# Improving a Three-Helix Minibinder Against a DUF3108 Domain Protein, One Mutant at a Time

The target is a DUF3108 domain-containing protein from a Gammaproteobacteria bacterium. Every structure and every binding outcome below is computed, not measured, and any of them could be mistaken.

Target sequence: MNFTSANLLAVLALLTIPIPAPTLAQGLPDHLELRYSWHYGNIKLGATKKELKLKSDRYILTSHTQAEGLGKLIDNGLLQERGEFKVDGQTVVPLRYEQARTGKKAYQRQVTFDWQDNTLVYGNGHKEKLPKGTQDSGSLFFALMLQSGEELDNKTVHVTNGRRLSHYRYTLEGTEPLHTPIGTLNTRRIMRSKPGRKETVTVWLATDRHNLPVKIVKQREGRPATILLIESVVGL

Starting design, a 69-residue minibinder: DKEKEKLIKIVEKKTKILLKYFKKNPDKYKKEIKELEEMVDKIVNDPDVSYEEVYQWYMYLLMVIKQFL

Structure prediction before any mutation:
């Protein structure tokens, strides 16, 4: 009886072992280059280039968003982002994030993560409490790559944009094939929402490409969607 | 369909206003002038253009007008 029950549990455990999501050797590649097209509805208005490099014990993210074609008539400025984070297992640990925009609506934002004192320190000297698991707008992209989608379902995530801290609820949605410039990809959708807002953000993660975000749609009621679509990948 | 035709006329009018402004400095805006002319020609002459596409261009034009006019 006891040995039979133990053998049955071992056999059931082997038969029910979940297939883990694929992981990278260090969680993320040493070097990654991404190019996205930016759209307003069906109108291509710009492009984003992201570069991730491992330097010593931390990752450096740079991102550059620029208007193209008719997008230059709306905003011919440059949006630049720089982030620094570590990876501890499958956890992204942000250290510093900067965002700067040139042109008519120029601004600069920055934030430092003080994990010793659990404090966010902004460039204007403002401070906030730093909740565990907090990301910045840059590091969140890579945190989504490393987390299983199931961990995000119905979960609140704290995110700073370099000026203030926000929190969002994520929900896990369906799967679908997605046609992109880099091929047809199997994807999982996640959706970010905030109560009292008519804005949603949906992210398609390519499950057969290390959960790379390959499409992002920001939708506001009554307005064309803002769409970021993958155009090229180097390093995955 | 009447709402689409009304919106097409609005898009055409707003594009003409912008083109008049940009053609005051045509060397600076050469590519943008061409793209705007091609867009409005498509919107006016393609019977298969959807209301949604016309609305997207309308919203785009409002953003440009806010920047320059």
């Amino acid at each position: 009886m006891n040995f039979t029950s133990a053998n049955l549990l071992a056999v059931l455990a082997l038969l029910t072992i979940p297939i883990p999501a694929p992981t990278l050797a260090q969680g993320l590649p040493d070097h990654l280059e991404l190019r996205y097209s930016w759209h307003y509805g069906n109108i291509k208005l710009g492009a984003t280039k992201k570069e991730l490099k491992l330097k010593s014990d931390r990752y450096i993210l740079t991102s550059h968003t620029q208007a193209e074609g008719l997008g230059k008539l709306i905003d011919n400025g440059l949006l630049q982002e720089r982030g620094e984070f570590k990876v501890d297992g499958q956890t992204v640990v942000p250290l510093r994030y900067e965002q700067a925009r040139t042109g008519k609506k120029a601004y600069q934002r920055q934030v430092t993560f003080d994990w010793q004192d659990n404090t966010l320190v902004y460039g204007n000297g403002h401070k906030e409490k730093l909740p565990k698991g907090t990301q910045d707008s840059g590091s969140l992209f890579f945190a989504l790559m490393l987390q299983s989608g199931e961990e995000l379902d119905n979960k609140t995530v704290h995110v700073t944009n370099g000026r203030r801290l926000s929190h969002y609820r994520y929900t896990l949605e369906g799967t679908e094939p997605l046609h992109t410039p880099i091929g047809t990809l199997n994807t999982r959708r996640i959706m970010r929402s905030k109560p009292g807002r008519k804005e949603t953000v949906t992210v398609w993660l390519a499950t057969d490409r290390h959960n790379l975000p390959v499409k992002i749609v920001k939708q506001r009621e009554g307005r064309p969607a803002t769409i970021l679509l993958i155009e090229s990948v180097v390093g995955l | 369909d009447k709402e689409k035709e009304k919106l097409i006329k609005i898009v055409e009018k707003k594009t003409k206003i912008l083109l008049k402004y940009f053609k005051k400095n045509p060397d600076k805006y050469k590519k943008e002038i061409k793209e705007l002319e091609e867009m409005v020609d498509k919107i006016v002459n393609d019977p298969d253009v959807s209301y949604e596409e016309v609305y997207q261009w309308y919203m785009y034009l409002l953003m440009v007008i806010k920047q320059f006019l």

The starting binder is a bundle of three helices. Its third helix supplies most of the interface. There, Trp57, Tyr60 and Met63 cover a greasy patch built from the target's Tyr40, Ile43, Leu45, Leu70 and Ile74. Tyr60 also hydrogen-bonds to the backbone of Leu70. At one end of this helix, Tyr55 and Gln56 hydrogen-bond to the backbones of the target's Gly222 and Asn42, while Met59 rests on Tyr40 and Pro224. Toward the other end, Val64 and Phe68 meet the target's Leu73, joined by Phe22 from helix 1 and Tyr29 from helix 2. Glu32, Glu35 and Leu36, also on helix 2, lie against Leu70.

Each mutant below carries one or more swaps and is compared with the incumbent, the best design so far. A mutant predicted to bind better becomes the new incumbent. Try guessing each result from the chemistry before reading on.

## 1. E35Y + Q67T

On helix 2, Glu35 lies against the target's Leu70 and becomes tyrosine. On helix 3, Gln67 makes only slight contact with Leu73, Ile74 and Lys104 and becomes threonine.

In simulations of the complex with the target, the E35Y + Q67T mutant is predicted to bind less favorably than the incumbent, which stays. Tyr35 covers both Gly69 and Leu70, but the binder's Tyr29 loses Leu73 and its Leu36 loses Leu70. The bulk of the new ring may disturb these neighbors, though the two swaps are not separated.

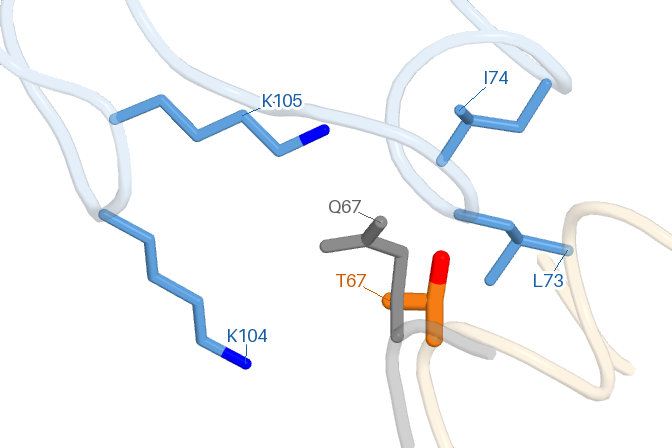
Close-up of Q67T, with the old side chain in gray, the new one in orange, and the target's Leu73, Ile74, Lys104 and Lys105 in blue. Only one of the repeated predictions is pictured each time, with dashes for its possible hydrogen bonds; the description keeps to bonds found in a majority of the models.

## 2. F22Y + Y60F + Q67Y

Phe22 sits on the target's Leu73. Tyr60 fills the patch around Leu45, Leu70 and Ile74 and hydrogen-bonds to Leu70's backbone. Gln67 is still a marginal contact. The first gains a hydroxyl, the second loses one, and the third becomes aromatic.

Effect on affinity, F22Y + Y60F + Q67Y: predicted to be detrimental, so the incumbent stays. Phe60 keeps the greasy contacts, and Tyr67 now reaches Ile74 and Lys104. However, Phe60 has no hydroxyl with which to keep the hydrogen bond to Leu70, a plausible part of the loss. Tyr29 and Phe68 also come away from Leu73.

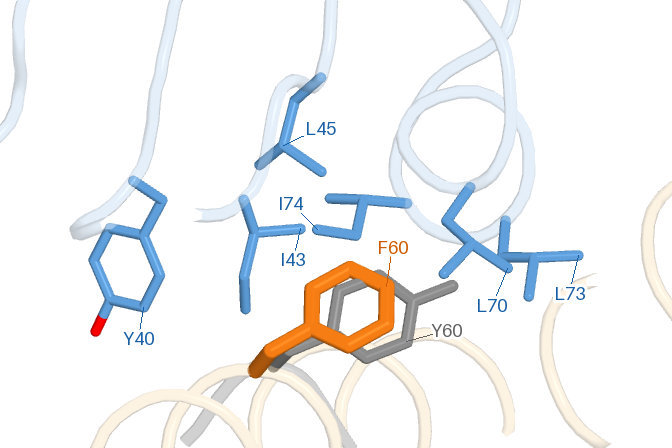
Close-up of Y60F with the target's Tyr40, Ile43, Leu45, Leu70, Leu73 and Ile74.

## 3. E32D

Glu32, on helix 2, touches the target's Leu70 and Leu73. Aspartate keeps the negative charge on a shorter side chain.

With E32D in place, the target is predicted to be engaged about as well as by the incumbent, which stays. Asp32 still meets Leu73 but not Leu70, as its shorter reach would suggest. Tyr29 loses Leu73 too, and the contacts do not explain why the prediction holds steady regardless.

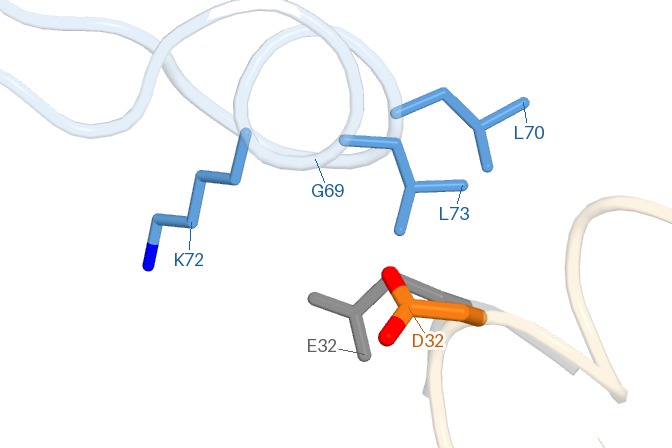
Close-up of E32D with the target's Gly69, Leu70, Lys72 and Leu73.

## 4. F68W

Phe68, near the end of helix 3, presses on the target's Leu73. Tryptophan is larger, still aromatic, and able to form a hydrogen bond.

Looking at F68W, the predicted binding verdict is neutral, and the incumbent stays. Trp68 hydrogen-bonds to Leu73's backbone in place of the old packing. Around it, Glu35 gains Gly69, Leu36 trades Leu70 for Leu73, and Tyr29 loses Leu73. These gains and losses may roughly cancel.

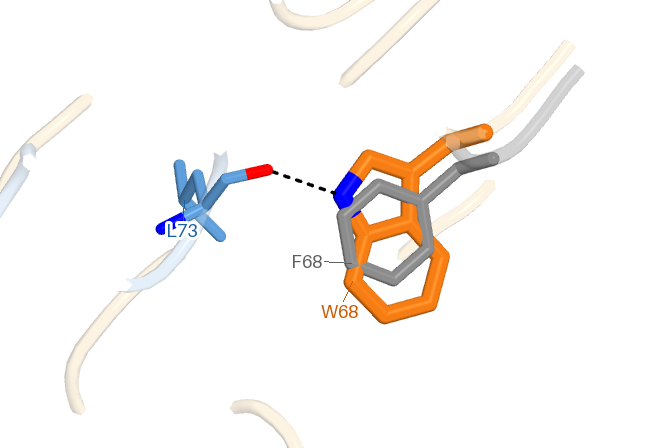
Close-up of F68W with the target's Leu73.

## 5. E32Q

Glu32 is the swap site again, still resting on the target's Leu70 and Leu73. Glutamine has nearly the same size and shape but no charge.

So, the E32Q mutant versus the incumbent: the mutant is predicted to bind tighter. It becomes the new incumbent. Gln32 keeps both leucine contacts and adds a hydrogen bond to the backbone of Gly69. A neutral, polar side chain probably suits this spot better than a charged one, and here no other swap shares the credit.

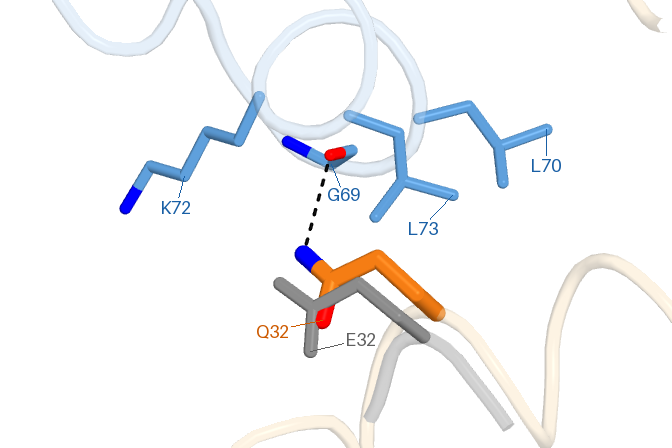
Close-up of E32Q with the target's Gly69, Leu70, Lys72 and Leu73.

## 6. Q32L + E35N

Gln32 now holds Gly69's backbone and touches Leu70 and Leu73; it becomes leucine. Glu35, against Leu70, becomes the shorter, uncharged asparagine.

Introduced into the incumbent, Q32L + E35N produces a large predicted loss in binding to the target. The incumbent stays. The model offers no dependable placement for this mutant, so its contacts cannot be read. One likely factor is that leucine's side chain cannot form the hydrogen bond to Gly69, but E35N may matter as well.

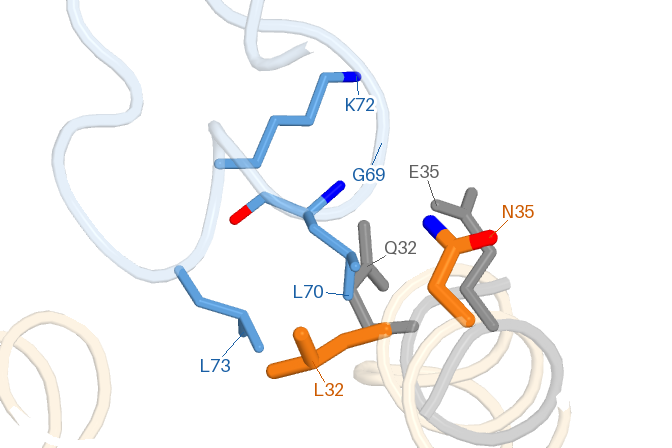
Close-up of Q32L and E35N, with the mutant laid onto the earlier design's pose, beside the target's Gly69, Leu70, Lys72 and Leu73.

## 7. L36F + Y60K

Leu36 sits on the target's Leu70 and becomes phenylalanine. Tyr60 touches Tyr40, Ile43, Leu45, Leu70 and Ile74, and hydrogen-bonds to Leu70's backbone; it becomes lysine.

In simulations of the complex with the target, the L36F + Y60K mutant is predicted to bind far less favorably than the incumbent, which stays. Again no reliable pose emerges. A positive charge placed among so many greasy residues is a likely cause, although L36F is not tested apart from it.

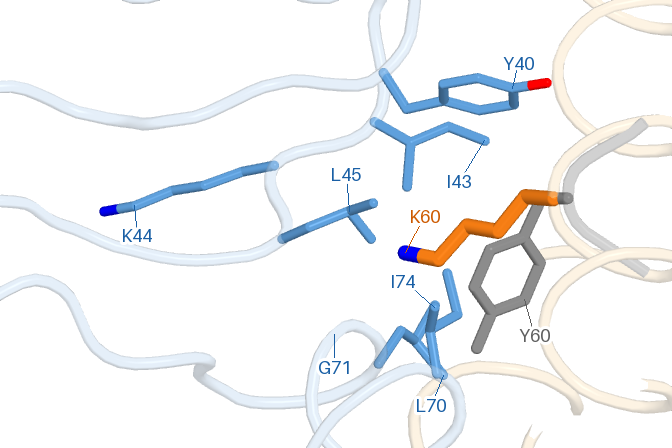
Close-up of Y60K, with the mutant laid onto the earlier design's pose, beside the target's Tyr40, Ile43, Lys44, Leu45, Leu70, Gly71 and Ile74.

## 8. F22W + L36T + F68Y

Phe22 and Phe68 both press on the target's Leu73, and Leu36 on Leu70. The first becomes a larger aromatic, the second a small polar residue, and the third gains a hydroxyl.

Effect on affinity, F22W + L36T + F68Y: predicted to be strongly detrimental. The incumbent stays. Trp22 still covers Leu73, but Thr36 and Tyr68 make only glancing contact. Tyr29 loses Leu73, Gln32 its hydrogen bond to Gly69, and Tyr60 its contact with Tyr40. Threonine's smaller greasy surface may contribute, but the three swaps cannot be told apart.

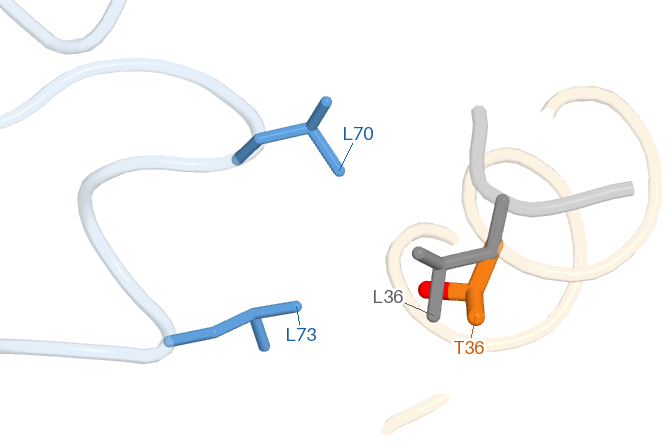
Close-up of L36T with the target's Leu70 and Leu73.

## 9. Q56D + Q67K

Gln56 rests on the target's Gly41 and Pro224 and hydrogen-bonds to Asn42's backbone. It becomes aspartate. Gln67, at the margin near Leu73, Ile74 and Lys104, becomes lysine.

With Q56D + Q67K in place, the target is predicted to be engaged better than by the incumbent, and both swaps are carried forward. Asp56 keeps its earlier contacts and adds a hydrogen bond to Asn42's side chain. Lys67 hydrogen-bonds to the backbones of Leu73 and Ile74. Glu35 and Glu53 also gain contacts, with Leu70 and Asn42. The added polar contacts probably help, but the credit is shared.

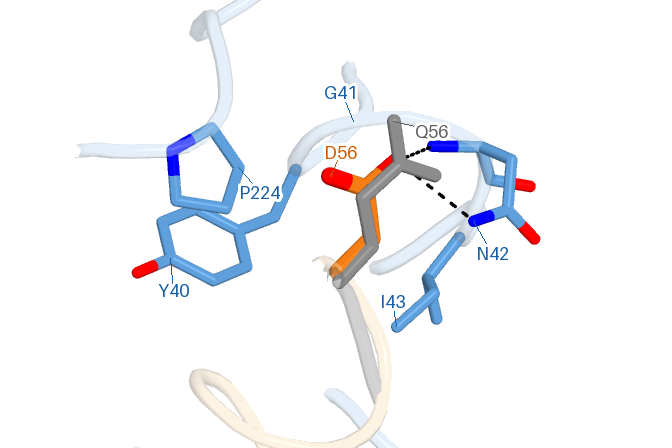
Close-up of Q56D with the target's Tyr40, Gly41, Asn42, Ile43 and Pro224.

## 10. K31E + E35Q + L36M

Three helix 2 residues change. Lys31 lies on the target's Gly69, Glu35 touches Leu70 and hydrogen-bonds to its backbone, and Leu36 packs against Leu70. They become glutamate, glutamine and methionine.

Looking at K31E + E35Q + L36M, the predicted binding verdict is favorable, and all three swaps join the incumbent. Yet all three new residues simply repeat the old contacts, while Gln32 loses Leu70 and Glu53 and Trp57 each lose a hydrogen bond to Asn42. The contacts do not explain the gain, nor show which swap matters.

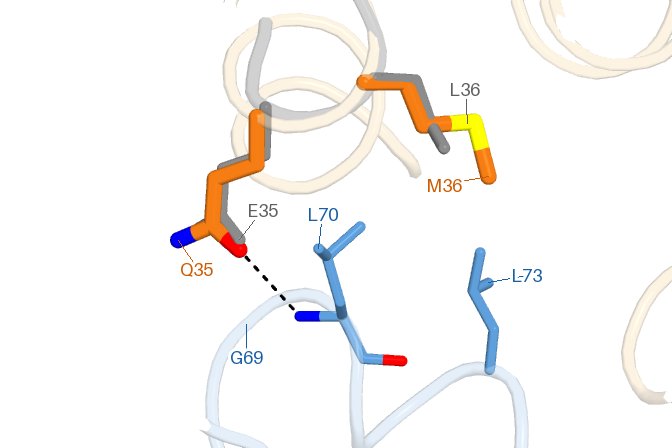
Close-up of E35Q and L36M with the target's Gly69, Leu70 and Leu73.

## 11. M36L + D56Q + K67Q

Met36 sits on the target's Leu70, Asp56 hydrogen-bonds to both the backbone and side chain of Asn42, and Lys67 to the backbones of Leu73 and Ile74. All three return to the residues of the starting design.

So, the M36L + D56Q + K67Q mutant versus the incumbent: the mutant is predicted to bind weaker. The incumbent stays. Leu36 still covers Leu70, but Gln56 lacks the bond to Asn42's side chain, and Gln67 slips back to marginal contact. Losing those polar contacts is a likely reason, with the shares unresolved.

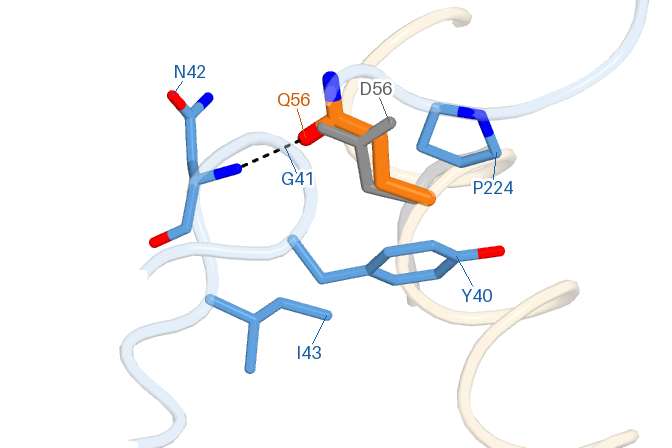
Close-up of D56Q with the target's Tyr40, Gly41, Asn42, Ile43 and Pro224.

## 12. E52R

Glu52, at the start of helix 3, only grazes the target's Asn42. Arginine reverses its charge and lengthens the side chain.

Introduced into the incumbent, E52R produces no meaningful predicted change in binding to the target. The incumbent stays. Arg52 finds no lasting contact, and since Glu52 contributes little, there is probably little to lose.

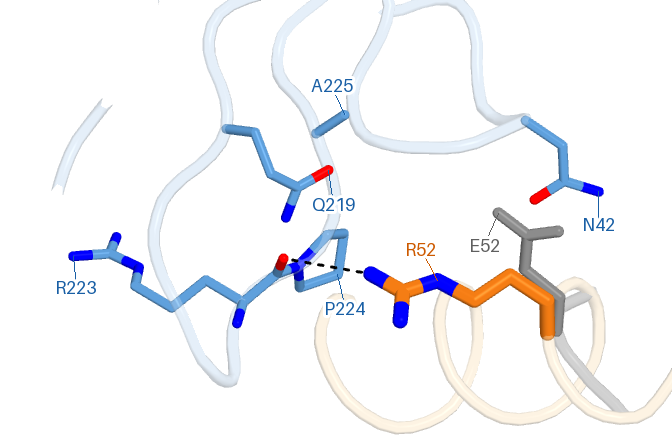
Close-up of E52R with the target's Asn42, Gln219, Arg223, Pro224 and Ala225.

## 13. E31P + V64I + K67S

Glu31 lies on the target's Gly69, Val64 on Leu73, and Lys67 hydrogen-bonds to the backbones of Leu73 and Ile74. They become proline, the slightly larger isoleucine, and the short, uncharged serine.

In simulations of the complex with the target, the E31P + V64I + K67S mutant is predicted to bind less favorably than the incumbent, which stays. Ile64 still covers Leu73, and Gln32 regains Leu70, but Pro31 and Ser67 hold no steady contact. Serine is probably too short to replace lysine's reach, though E31P may cost something too.

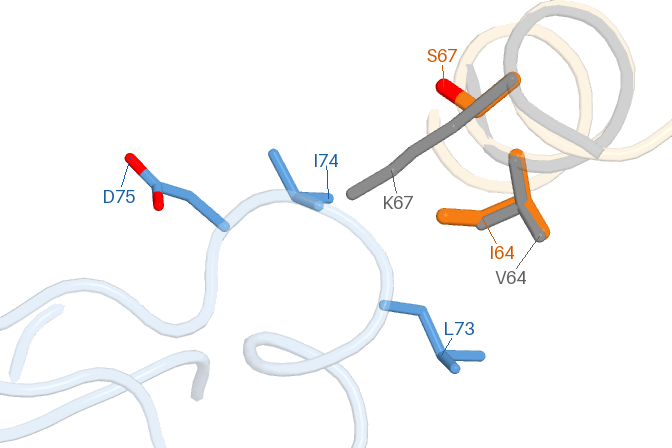
Close-up of V64I and K67S with the target's Leu73, Ile74 and Asp75.

## 14. V64G

Val64 packs against the target's Leu73 from the middle of the third helix's contact face. Glycine removes the side chain altogether.

Effect on affinity, V64G: predicted to be strongly detrimental. The incumbent stays. The binder settles in a different pose, where Gly64 makes only faint contact with the target's Trp38 and Thr65. Loss of the greasy side chain is the likely trigger, and this swap stands alone.

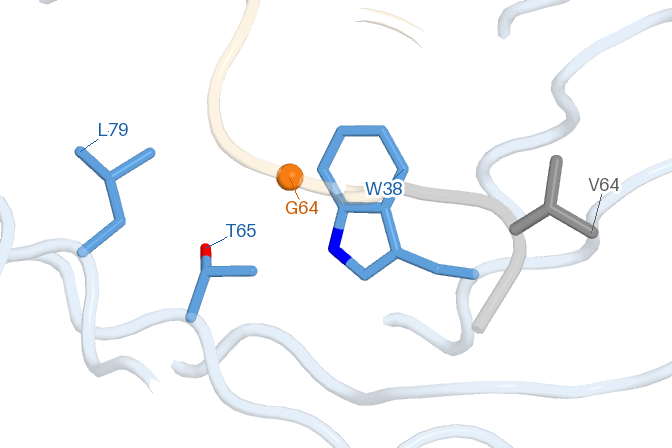
Close-up of V64G, with the old binder laid onto the new pose, beside the target's Trp38, Thr65 and Leu79.

## 15. M36F + Y60L

Met36 covers the target's Leu70. Tyr60 spans Tyr40, Ile43, Leu45, Leu70 and Ile74 and hydrogen-bonds to Leu70's backbone. They become phenylalanine and leucine.

With M36F + Y60L in place, the target is predicted to be engaged worse than by the incumbent, which stays. Phe36 reaches Leu73 as well as Leu70, Gln32 regains Leu70, and Leu60 keeps every greasy contact. What disappears is Tyr60's hydrogen bond, which leucine cannot make. That is a likely reason, though M36F could also weigh in.

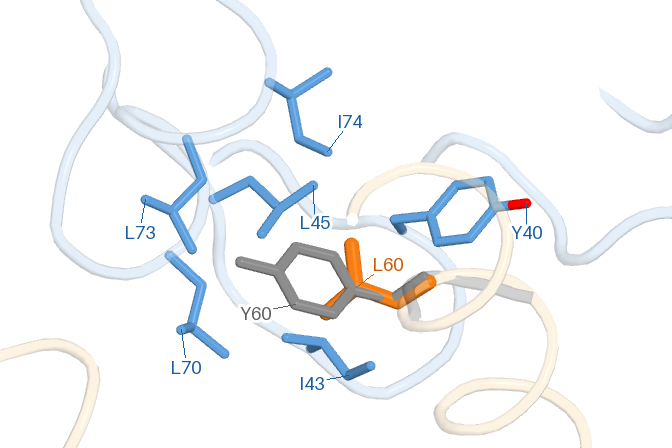
Close-up of Y60L with the target's Tyr40, Ile43, Leu45, Leu70, Leu73 and Ile74.

## 16. Y29M + D56M + W57M

Tyr29 touches the target's Leu73, Asp56 hydrogen-bonds to Asn42, and Trp57 covers Ile43 and Leu70. All three become methionine, which is flexible and greasy.

Looking at Y29M + D56M + W57M, the predicted binding verdict is strongly unfavorable. The incumbent stays. No trustworthy pose remains to inspect. Methionine offers neither aspartate's charge nor the aromatic rings of the other two, a plausible explanation that cannot be divided among the swaps.

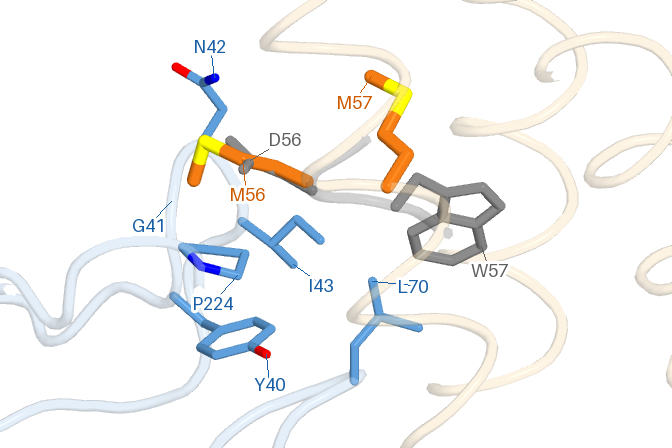
Close-up of D56M and W57M, with the mutant laid onto the earlier design's pose, beside the target's Tyr40, Gly41, Asn42, Ile43, Leu70 and Pro224.

## 17. E53N

Glu53, early in helix 3, packs against the target's Asn42. Asparagine is shorter and uncharged.

So, the E53N mutant versus the incumbent: they are predicted to bind about the same. The incumbent stays. Asn53 keeps the contact with Asn42, so the charge at this position probably matters little.

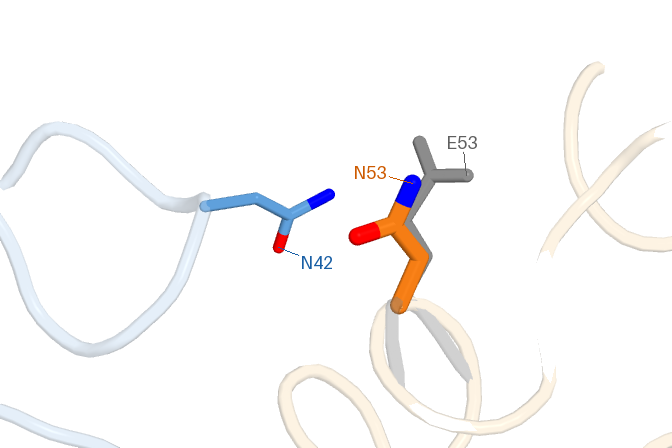
Close-up of E53N, with the old binder laid onto the new pose, beside the target's Asn42.

## 18. Q32H

Gln32 hydrogen-bonds to the target's Gly69 backbone and packs on Gly69 and Leu73. Histidine is also polar, but carries a ring.

Introduced into the incumbent, Q32H produces a predicted loss in binding to the target. The incumbent stays. His32 keeps the hydrogen bond and Leu73, but not the packing on Gly69. Glu31 also loses Gly69, and Met36 loses Leu70. The differently shaped ring may fit less well here, so the hydrogen bond alone does not seem to be enough.

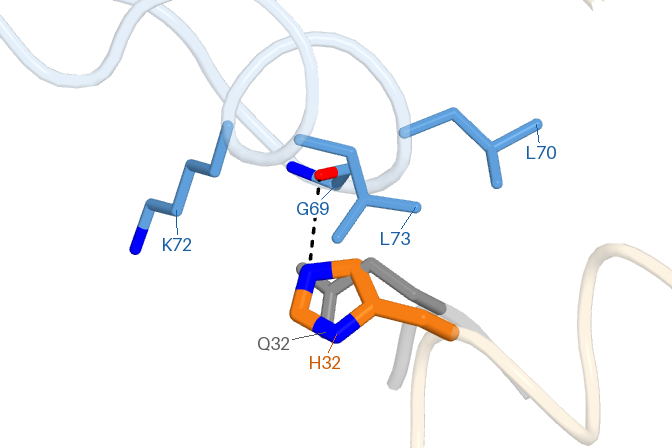
Close-up of Q32H with the target's Gly69, Leu70, Lys72 and Leu73.

## The final design

The overall best is the mutant from section 10. It carries K31E, E32Q, E35Q, L36M, Q56D and Q67K, and is predicted to bind far better than the starting design.

Final design: DKEKEKLIKIVEKKTKILLKYFKKNPDKYKEQIKQMEEMVDKIVNDPDVSYEEVYDWYMYLLMVIKKFL

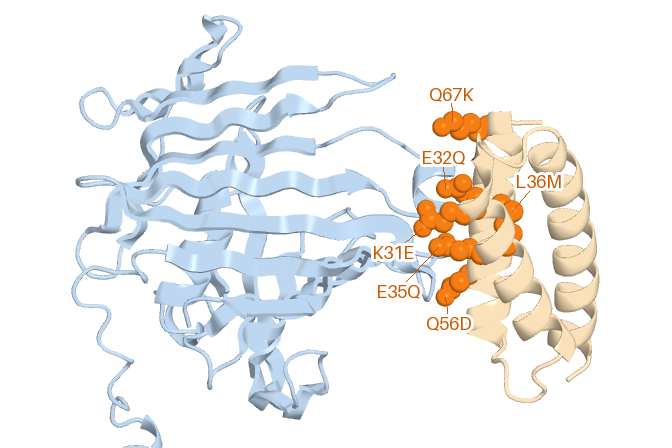
The whole final complex, with the target in pale blue, the binder in pale orange, and the side chains that differ from the start as orange spheres.

## What this target wants from a binder

The predictions favor a greasy third helix with well-placed polar groups. Position 60 sits at its center and favors tyrosine, which fills the patch between Tyr40 and Ile74 while hydrogen-bonding to Leu70's backbone. Phenylalanine, leucine and lysine all appear in mutants that fare worse, though never alone. Position 64 needs a greasy side chain against Leu73: glycine alone is heavily penalized. At position 68, phenylalanine and tryptophan are predicted to serve equally well.

Around this core, position 32 favors glutamine, the clearest single gain. Glutamate and aspartate are predicted to be weaker there, as is histidine, and leucine appears in a mutant that fares far worse. Aspartate at 56, facing Asn42, and lysine at 67, reaching the backbones of Leu73 and Ile74, look favorable as a pair; their separate contributions remain unknown. The same caution covers glutamate at 31, glutamine at 35 and methionine at 36, which arrive together. Positions 52 and 53 appear tolerant of the swaps tried.

The predictions advise against putting charge into the greasy center, stripping side chains that cover Leu73, or giving up hydrogen bonds to the target's backbone for grease alone.